Substitutions in a nanobody against carbonic anhydrase

The target is carbonic anhydrase from the FCB group: MIQAGTVVQSNVEPYHHFIALTSPNAADEVLFVTCSDARHFPFEPVRLHEGDHPFVVKETALVLKRTRRVAVAKIASNIPLHFARRTPLDAAVLQRLQAEAKASGRLPPAWIDDLP

The starting nanobody, numbered sequentially along its chain: QVQLQESGGGLVQPGGSLRLSCAASGLTDGILIMGWFRQAPGKEREFVAMIRWARGTTDYADSVKGRFTISRDNGKNTVYLQMDSLKPEDTAVYYCAAVERLRGSSDQFDFRLSWGQGTQVTVSS

Co-folded model of the target and the binder:
């Protein structure tokens, strides 16, 4: 089941991790955010740090400018071939990321409505 | 867009072996992953094995690990599933699947998942 806090990793180079930042909206879509080494995105404000999740071994940026509203079915049908499922985010970490993303000003207003 | 054609299915006794093939045709230069799924009557389609095209790395479902081997042909866009030590619970329709990059996209979500028509494998005495 794809829910807020779901983590997947692409089986395609460069093997990025992705996070579902929201649970499915009325159209059965989630906000899906790319995670990348923070050194490549110095101006992205929302970050994960070592200890936030097993995949985070260095400071990691949520690349909000590449966020997409994605149908749950597209993500789910690609597991496990395109996407490998990983342990979900802890609730505290998820809530922090949601609050920071909402406050960032980097997301379209219509997408902010999907955030709790 | 690729077209996928499975072959090699059939009837085999428990403990026997089969080798499935899946040939990809059409615009094959965008293939990134190929794999096998299976669906038994009354059950959901389940993952069996995959091979990543760039480096040839593989993954397997736990239920087939050590018995099944996925491989590819360097000179063809063909993937194989060698199935050894077959059991009645391996009876299913086996589907080939491919993930391909949509042309001209750098978006991580601009991929197409394609399926073959399936080939029946029956393991019965």
């Amino acid at each position: 089941m794809i829910q807020a806090g779901t983590v997947v990793q692409s089986n395609v180079e460069p093997y990025h991790h992705f996070i579902a930042l929201t649970s499915p909206n009325a159209a059965d879509e989630v906000l899906f955010v790319t995670c990348s080494d923070a050194r490549h995105f110095p101006f992205e404000p929302v970050r994960l740090h070592e200890g936030d999740h097993p995949f985070v071994v260095k400071e990691t940026a949520l690349v909000l400018k590449r966020t997409r509203r994605v149908a749950v079915a597209k993500i789910a049908s690609n597991i496990p071939l395109h996407f490998a499922r990983r342990t979900p985010l802890d609730a505290a970490v998820l809530q922090r990321l949601q609050a920071e993303a909402k406050a960032s000003g980097r997301l379209p207003p219509a997408w902010i409505d999907d955030l709790p | 867009q690729v077209q996928l054609q499975e072959s090699g299915g059939g009837l085999v006794q428990p403990g026997g072996s089969l080798r499935l093939s899946c040939a990809a045709s059409g615009l094959t230069d965008g293939i990134l992953i190929m794999g096998w799924f299976r669906q038994a009557p009354g059950k959901e389609r389940e993952f069996v094995a995959m091979i990543r095209w760039a480096r040839g790395t593989t993954d397997y479902a736990d239920s087939v690990k050590g018995r099944f081997t996925i491989s590819r042909d360097n000179g063809k866009n063909t993937v194989y599933l060698q199935m050894d030590s077959l059991k009645p619970e391996d009876t299913a329709v086996y589907y080939c699947a491919a993930v391909e990059r949509l042309r001209g996209s750098s978006d991580q979500f601009d991929f197409r998942l394609s399926w073959g028509q399936g080939t029946q494998v029956t393991v019965s005495s």

Nothing here was measured; all structures and outcomes are computed predictions.

True or false: changing the binder's arginine 52 to tyrosine and arginine 101 to asparagine would cost it predicted binding. In the starting design, our first template, Arg52 in CDR2 hydrogen-bonds to target Asn11, while Arg101 in CDR3 only grazes target Val12.

Result: True, and the predicted loss is large. The variant has no reliable placement on the target. Losing the bond to Asn11 may be responsible, but the two substitutions cannot be separated.

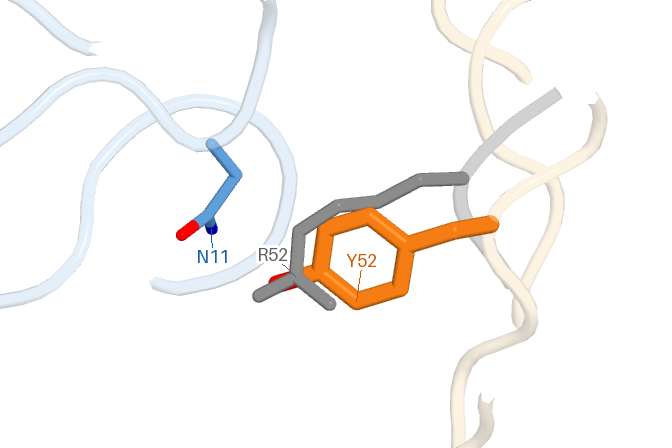
Arginine 52 to tyrosine beside target Asn11, with the old side chain gray, the new one orange and the target blue. In every panel, a dashed line is a polar contact in that particular model; a bond that most other predictions lack is treated as absent in the text.

True or false: relative to the template, arginine 52 to glutamine with phenylalanine 109 to threonine would favor predicted binding. Arg52 bonds to Asn11. Phe109, in CDR3, rests against target Phe18, Phe32, Arg68, Val70 and Phe83, and makes a backbone hydrogen bond to Lys74.

Result: False; predicted binding is strongly disfavored, and the complex becomes uncertain. Threonine may be too small for that largely hydrophobic patch, and glutamine too short to replace arginine.

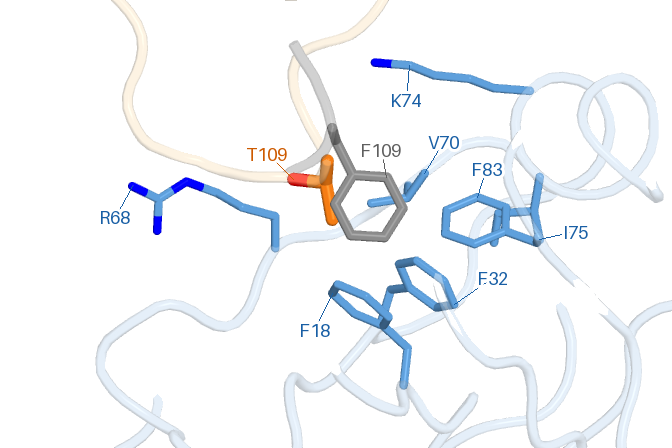
Phenylalanine 109 to threonine, with target Phe18, Phe32, Arg68, Val70 and Phe83.

What is the expected affinity change for arginine 52 to methionine with leucine 113 to valine? Arg52 supplies the Asn11 bond, whereas Leu113 in CDR3 just brushes target Ser77, Asn78 and Leu81.

Result: A large predicted decrease, with no dependable binding position. Methionine's side chain cannot donate arginine's hydrogen bond. All three variants lacking Arg52 fare badly, which suggests it matters, although each carries a second substitution.

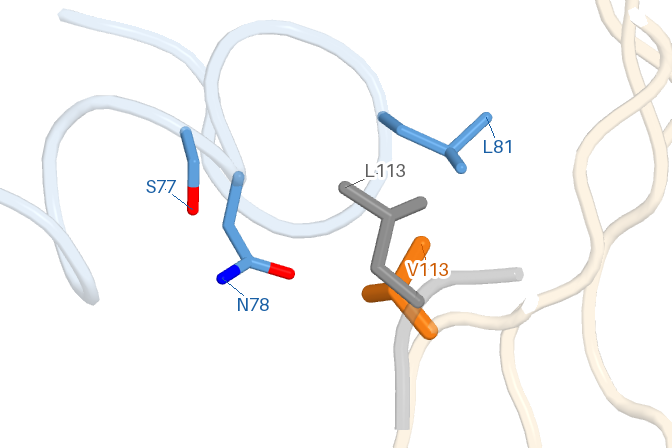
Leucine 113 to valine near target Ser77, Asn78 and Leu81.

Is the binder's predicted affinity improved by leucine 102 to proline? Leu102 lies in CDR3 and makes no lasting contact with the target.

Result: It appears not; little changes, and the template stays. Pro102 is also clear of the target, and the loop seems to tolerate its restricted backbone.

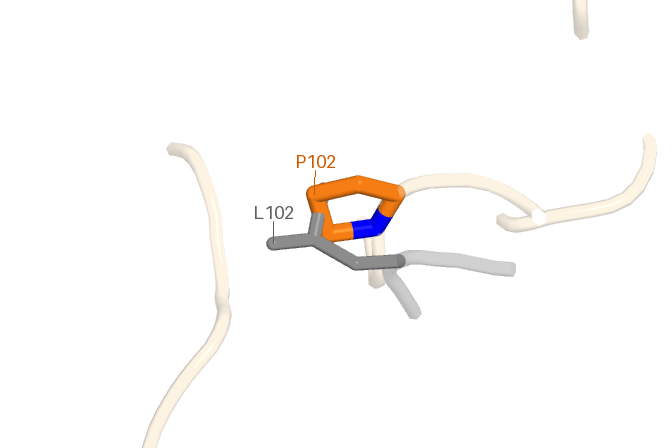
Leucine 102 to proline, with no target residue near enough to draw.

Would phenylalanine 109 to serine strengthen the binder's modelled grip? Phe109 lies against the target patch that includes Phe18, Phe32 and Phe83.

Result: No, the predicted grip weakens, and the binder's position is in doubt. This substitution stands alone, so position 109 itself matters. A small, polar serine probably leaves the hydrophobic surface uncovered.

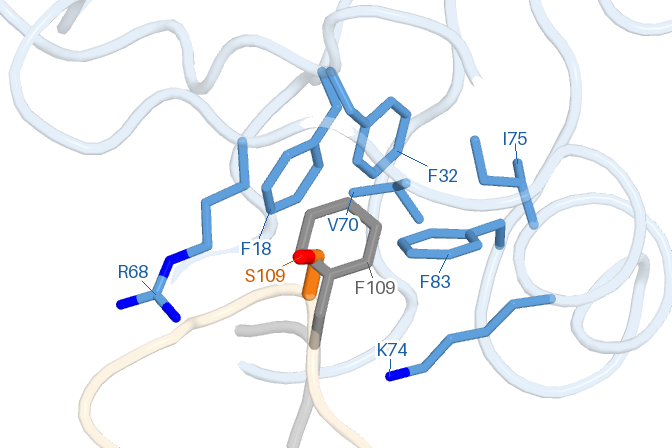
Phenylalanine 109 to serine, with target Phe18, Phe32, Val70 and Phe83.

True or false: isoleucine 33 to tyrosine would cost the binder some predicted binding. Ile33, in CDR1, nestles against target Asn11, Val12 and Leu81.

Result: True; much of the predicted binding is lost, and no convincing complex emerges. The space between these target loops likely suits a compact hydrophobic side chain better than a long aromatic one.

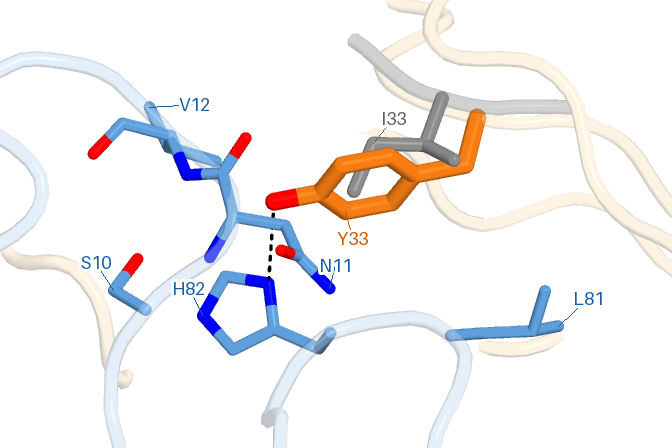
Isoleucine 33 to tyrosine among target Asn11, Val12, Leu81 and His82.

True or false: valine 99 to histidine with phenylalanine 109 to valine would favor predicted binding. Val99, in CDR3, touches target Leu81 and His82, while Phe109 covers the aromatic patch.

Result: False; predicted binding falls sharply, with no trustworthy placement. Histidine may crowd the target's loop, and valine may be too short to fill the patch. Either or both could be responsible.

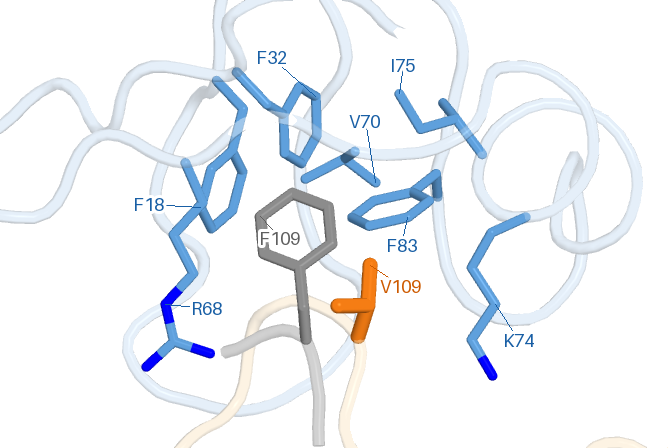
Phenylalanine 109 to valine, with target Phe18, Phe32, Val70 and Phe83.

What is the expected affinity change for glutamine 108 to phenylalanine? Gln108, in CDR3, leans on target Phe18.

Result: None to speak of is predicted, so the template keeps Gln108. Phe108 leans on the same residue, and extra hydrophobic surface apparently offers little here.

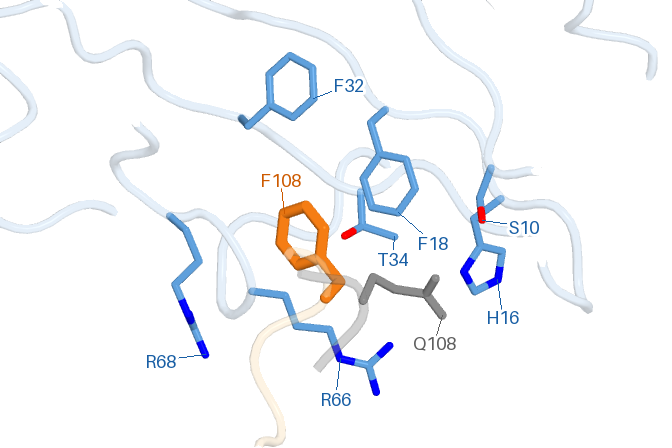
Glutamine 108 to phenylalanine near target His16, Phe18 and Phe32.

Is predicted binding improved by valine 99 to threonine? Val99 sits against target Leu81 and His82.

Result: It appears so, and this variant becomes the template. Thr99 retains the Leu81 contact, though not the one with His82. Elsewhere, binder Arg52 gains a hydrogen bond to the backbone of Asn11, and binder Phe111 a backbone bond to Lys74. Threonine keeps valine's shape while adding a hydroxyl, which may let the neighboring loops settle better.

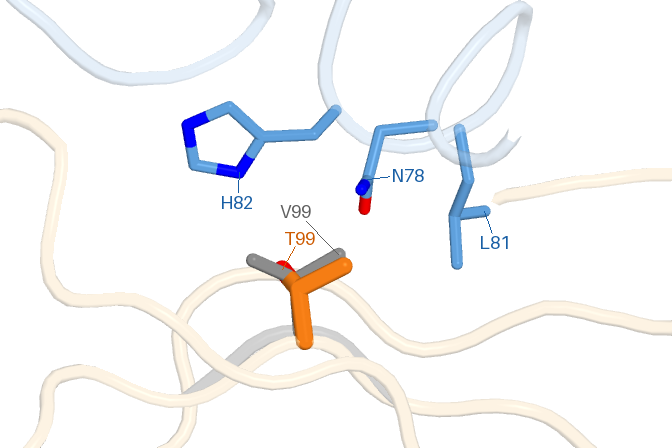
Valine 99 to threonine beside target Asn78, Leu81 and His82.

With Thr99 in place, would isoleucine 33 to tyrosine strengthen the modelled grip? Ile33 still contacts target Asn11, Val12 and Leu81.

Result: No, the predicted grip is far weaker, and the binder again lacks a credible position. The same outcome on two templates supports the idea that tyrosine is too bulky here.

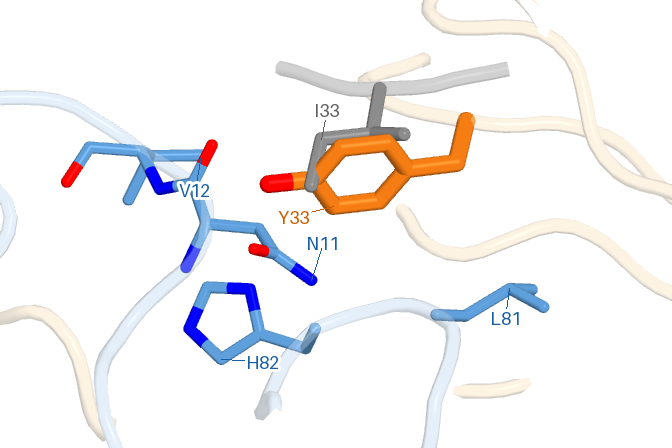
Isoleucine 33 to tyrosine, with target Asn11, Val12, Leu81 and His82.

True or false: leucine 32 to tyrosine with alanine 54 to serine would cost predicted binding. Leu32 in CDR1 touches target Val12, and Ala54 in CDR2 skims target Glu13.

Result: False; predicted binding is about the same, and neither substitution is kept. Tyr32 reaches His82 as well as Val12, and Ser54 skims Glu13 and Tyr15. Binder Gln108 gains contacts with Ser10, Val12 and His82, but Ile33 loses Val12 and Arg52 loses its bond to the Asn11 backbone. The gains and losses may cancel.

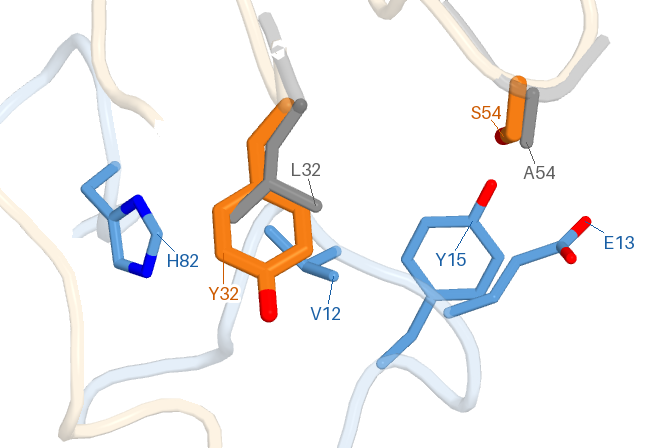
Leucine 32 to tyrosine and alanine 54 to serine, with target Val12, Glu13, Tyr15 and His82.

True or false: relative to the template, phenylalanine 109 to leucine would favor predicted binding. Here Phe109 contacts target Phe18, Phe32, Arg68 and Phe83, and bonds through the backbone to Lys74.

Result: True; predicted binding improves, and Leu109 joins Thr99 in the template. Leucine keeps all those contacts except Phe83. Binder Asp110 gains a salt bridge with Arg68, while Phe111 loses its backbone bond to Lys74. Leucine reaches farther than serine, threonine or valine, so it probably still covers the patch while letting the loop shift toward that salt bridge.

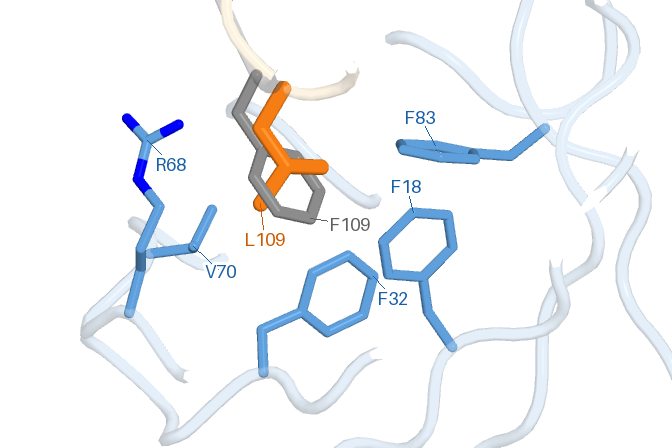
Phenylalanine 109 to leucine, with target Phe18, Phe32, Arg68, Val70 and Phe83.

What is the expected affinity change for phenylalanine 111 to tyrosine? Phe111, in CDR3, lies among target Lys74, Asn78, His82 and Phe83.

Result: A large predicted decrease. Tyr111 touches the same residues, but a hydrogen bond that binder Thr99 makes to His82 in the current template disappears. The added hydroxyl may disturb this corner, although the contacts hardly explain so large a drop.

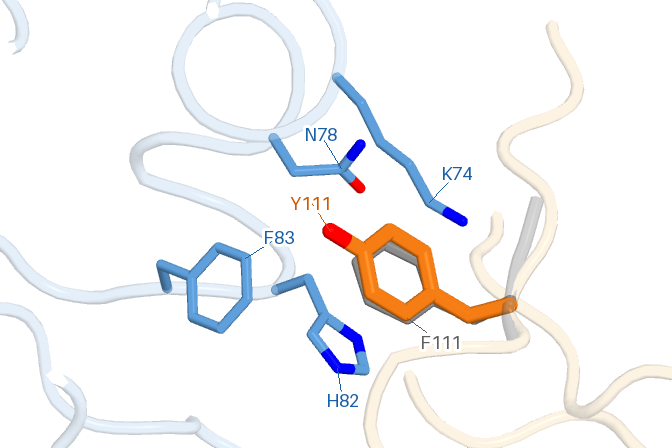
Phenylalanine 111 to tyrosine among target Lys74, Asn78, His82 and Phe83.

Is predicted binding improved by glutamine 108 to proline with leucine 109 to phenylalanine? Gln108 now touches target Pro14 and Phe18 and hydrogen-bonds to His16. Leu109 contacts Phe18, Phe32 and Arg68 and bonds to Lys74.

Result: It appears not; predicted binding worsens. Pro108 keeps only Phe18. Phe109 adds Val70, Ile75 and Phe83, and Phe111 regains its Lys74 bond, but Asp110 loses its salt bridge. The lost polar links may outweigh the broader packing. This fits the earlier preference for leucine, while proline's share is unclear.

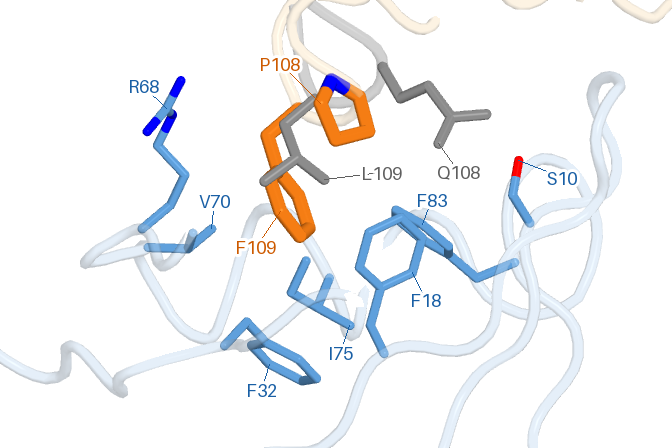
Glutamine 108 to proline and leucine 109 to phenylalanine, with target Phe18, Phe32, Arg68 and Phe83.

Would arginine 103 to proline with glutamine 108 to glutamate strengthen the modelled grip? Arg103, in CDR3, has no stable target contact. Gln108 touches Pro14 and Phe18 and bonds to His16.

Result: Yes, the predicted grip strengthens, and both substitutions are kept. Pro103 stays off the target. Glu108 retains Phe18 and the His16 bond, and now rests against His16 rather than Pro14. A carboxylate may suit histidine better, or proline may stiffen the loop; neither is tested alone.

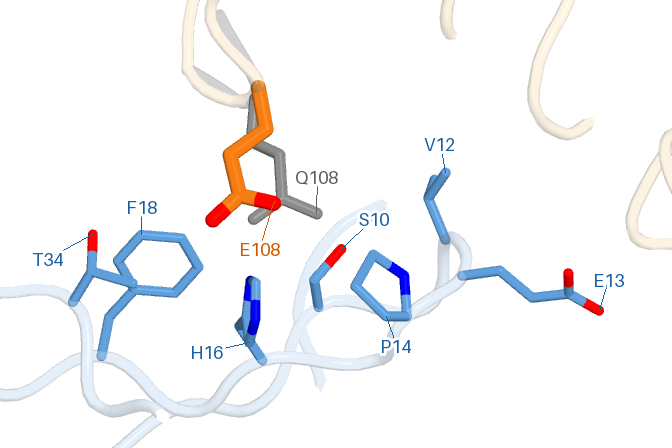
Glutamine 108 to glutamate near target Pro14, His16 and Phe18.

The best design overall carries Thr99, Pro103, Glu108 and Leu109. It is predicted to bind far better than the start, with a confidently modelled interface.

Its sequence is: QVQLQESGGGLVQPGGSLRLSCAASGLTDGILIMGWFRQAPGKEREFVAMIRWARGTTDYADSVKGRFTISRDNGKNTVYLQMDSLKPEDTAVYYCAATERLPGSSDELDFRLSWGQGTQVTVSS

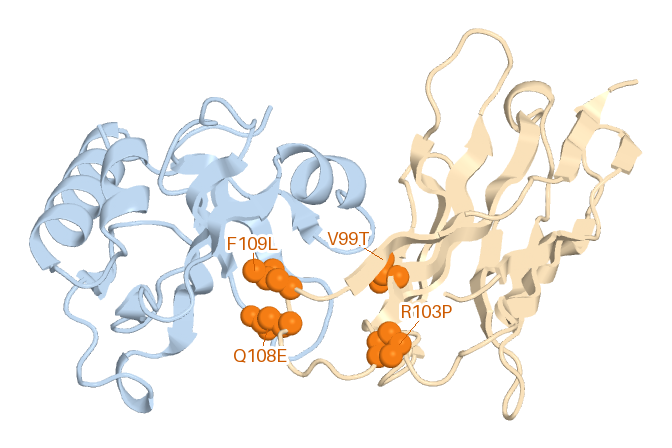
The final complex, with the target pale blue, the binder pale orange and the side chains that differ from the start as orange spheres.

The predictions favor a binder whose CDR3 covers the target's hydrophobic patch and makes polar links around it. Binder position 109 needs a sizeable hydrophobic side chain against target Phe18 and Phe32, with leucine preferred to phenylalanine. Beside it, Asp107 and Asp110 pair with target Arg68, and Glu108 bonds to His16. At the target's Leu81 and His82, the predictions favor a small hydroxyl-bearing threonine at 99 and phenylalanine at 111.

They also favor keeping compact Ile33 against target Asn11, Val12 and Leu81 and, less certainly, Arg52 as a hydrogen-bond donor to Asn11. Binder Arg55 pairs with Glu13, and Phe37, Phe47 and Met50 cover Pro80 and Leu81, though these four were never varied. The substitutions to avoid, by these predictions, are tyrosine at 33 or 111, small side chains at 109, and probably any that remove Arg52.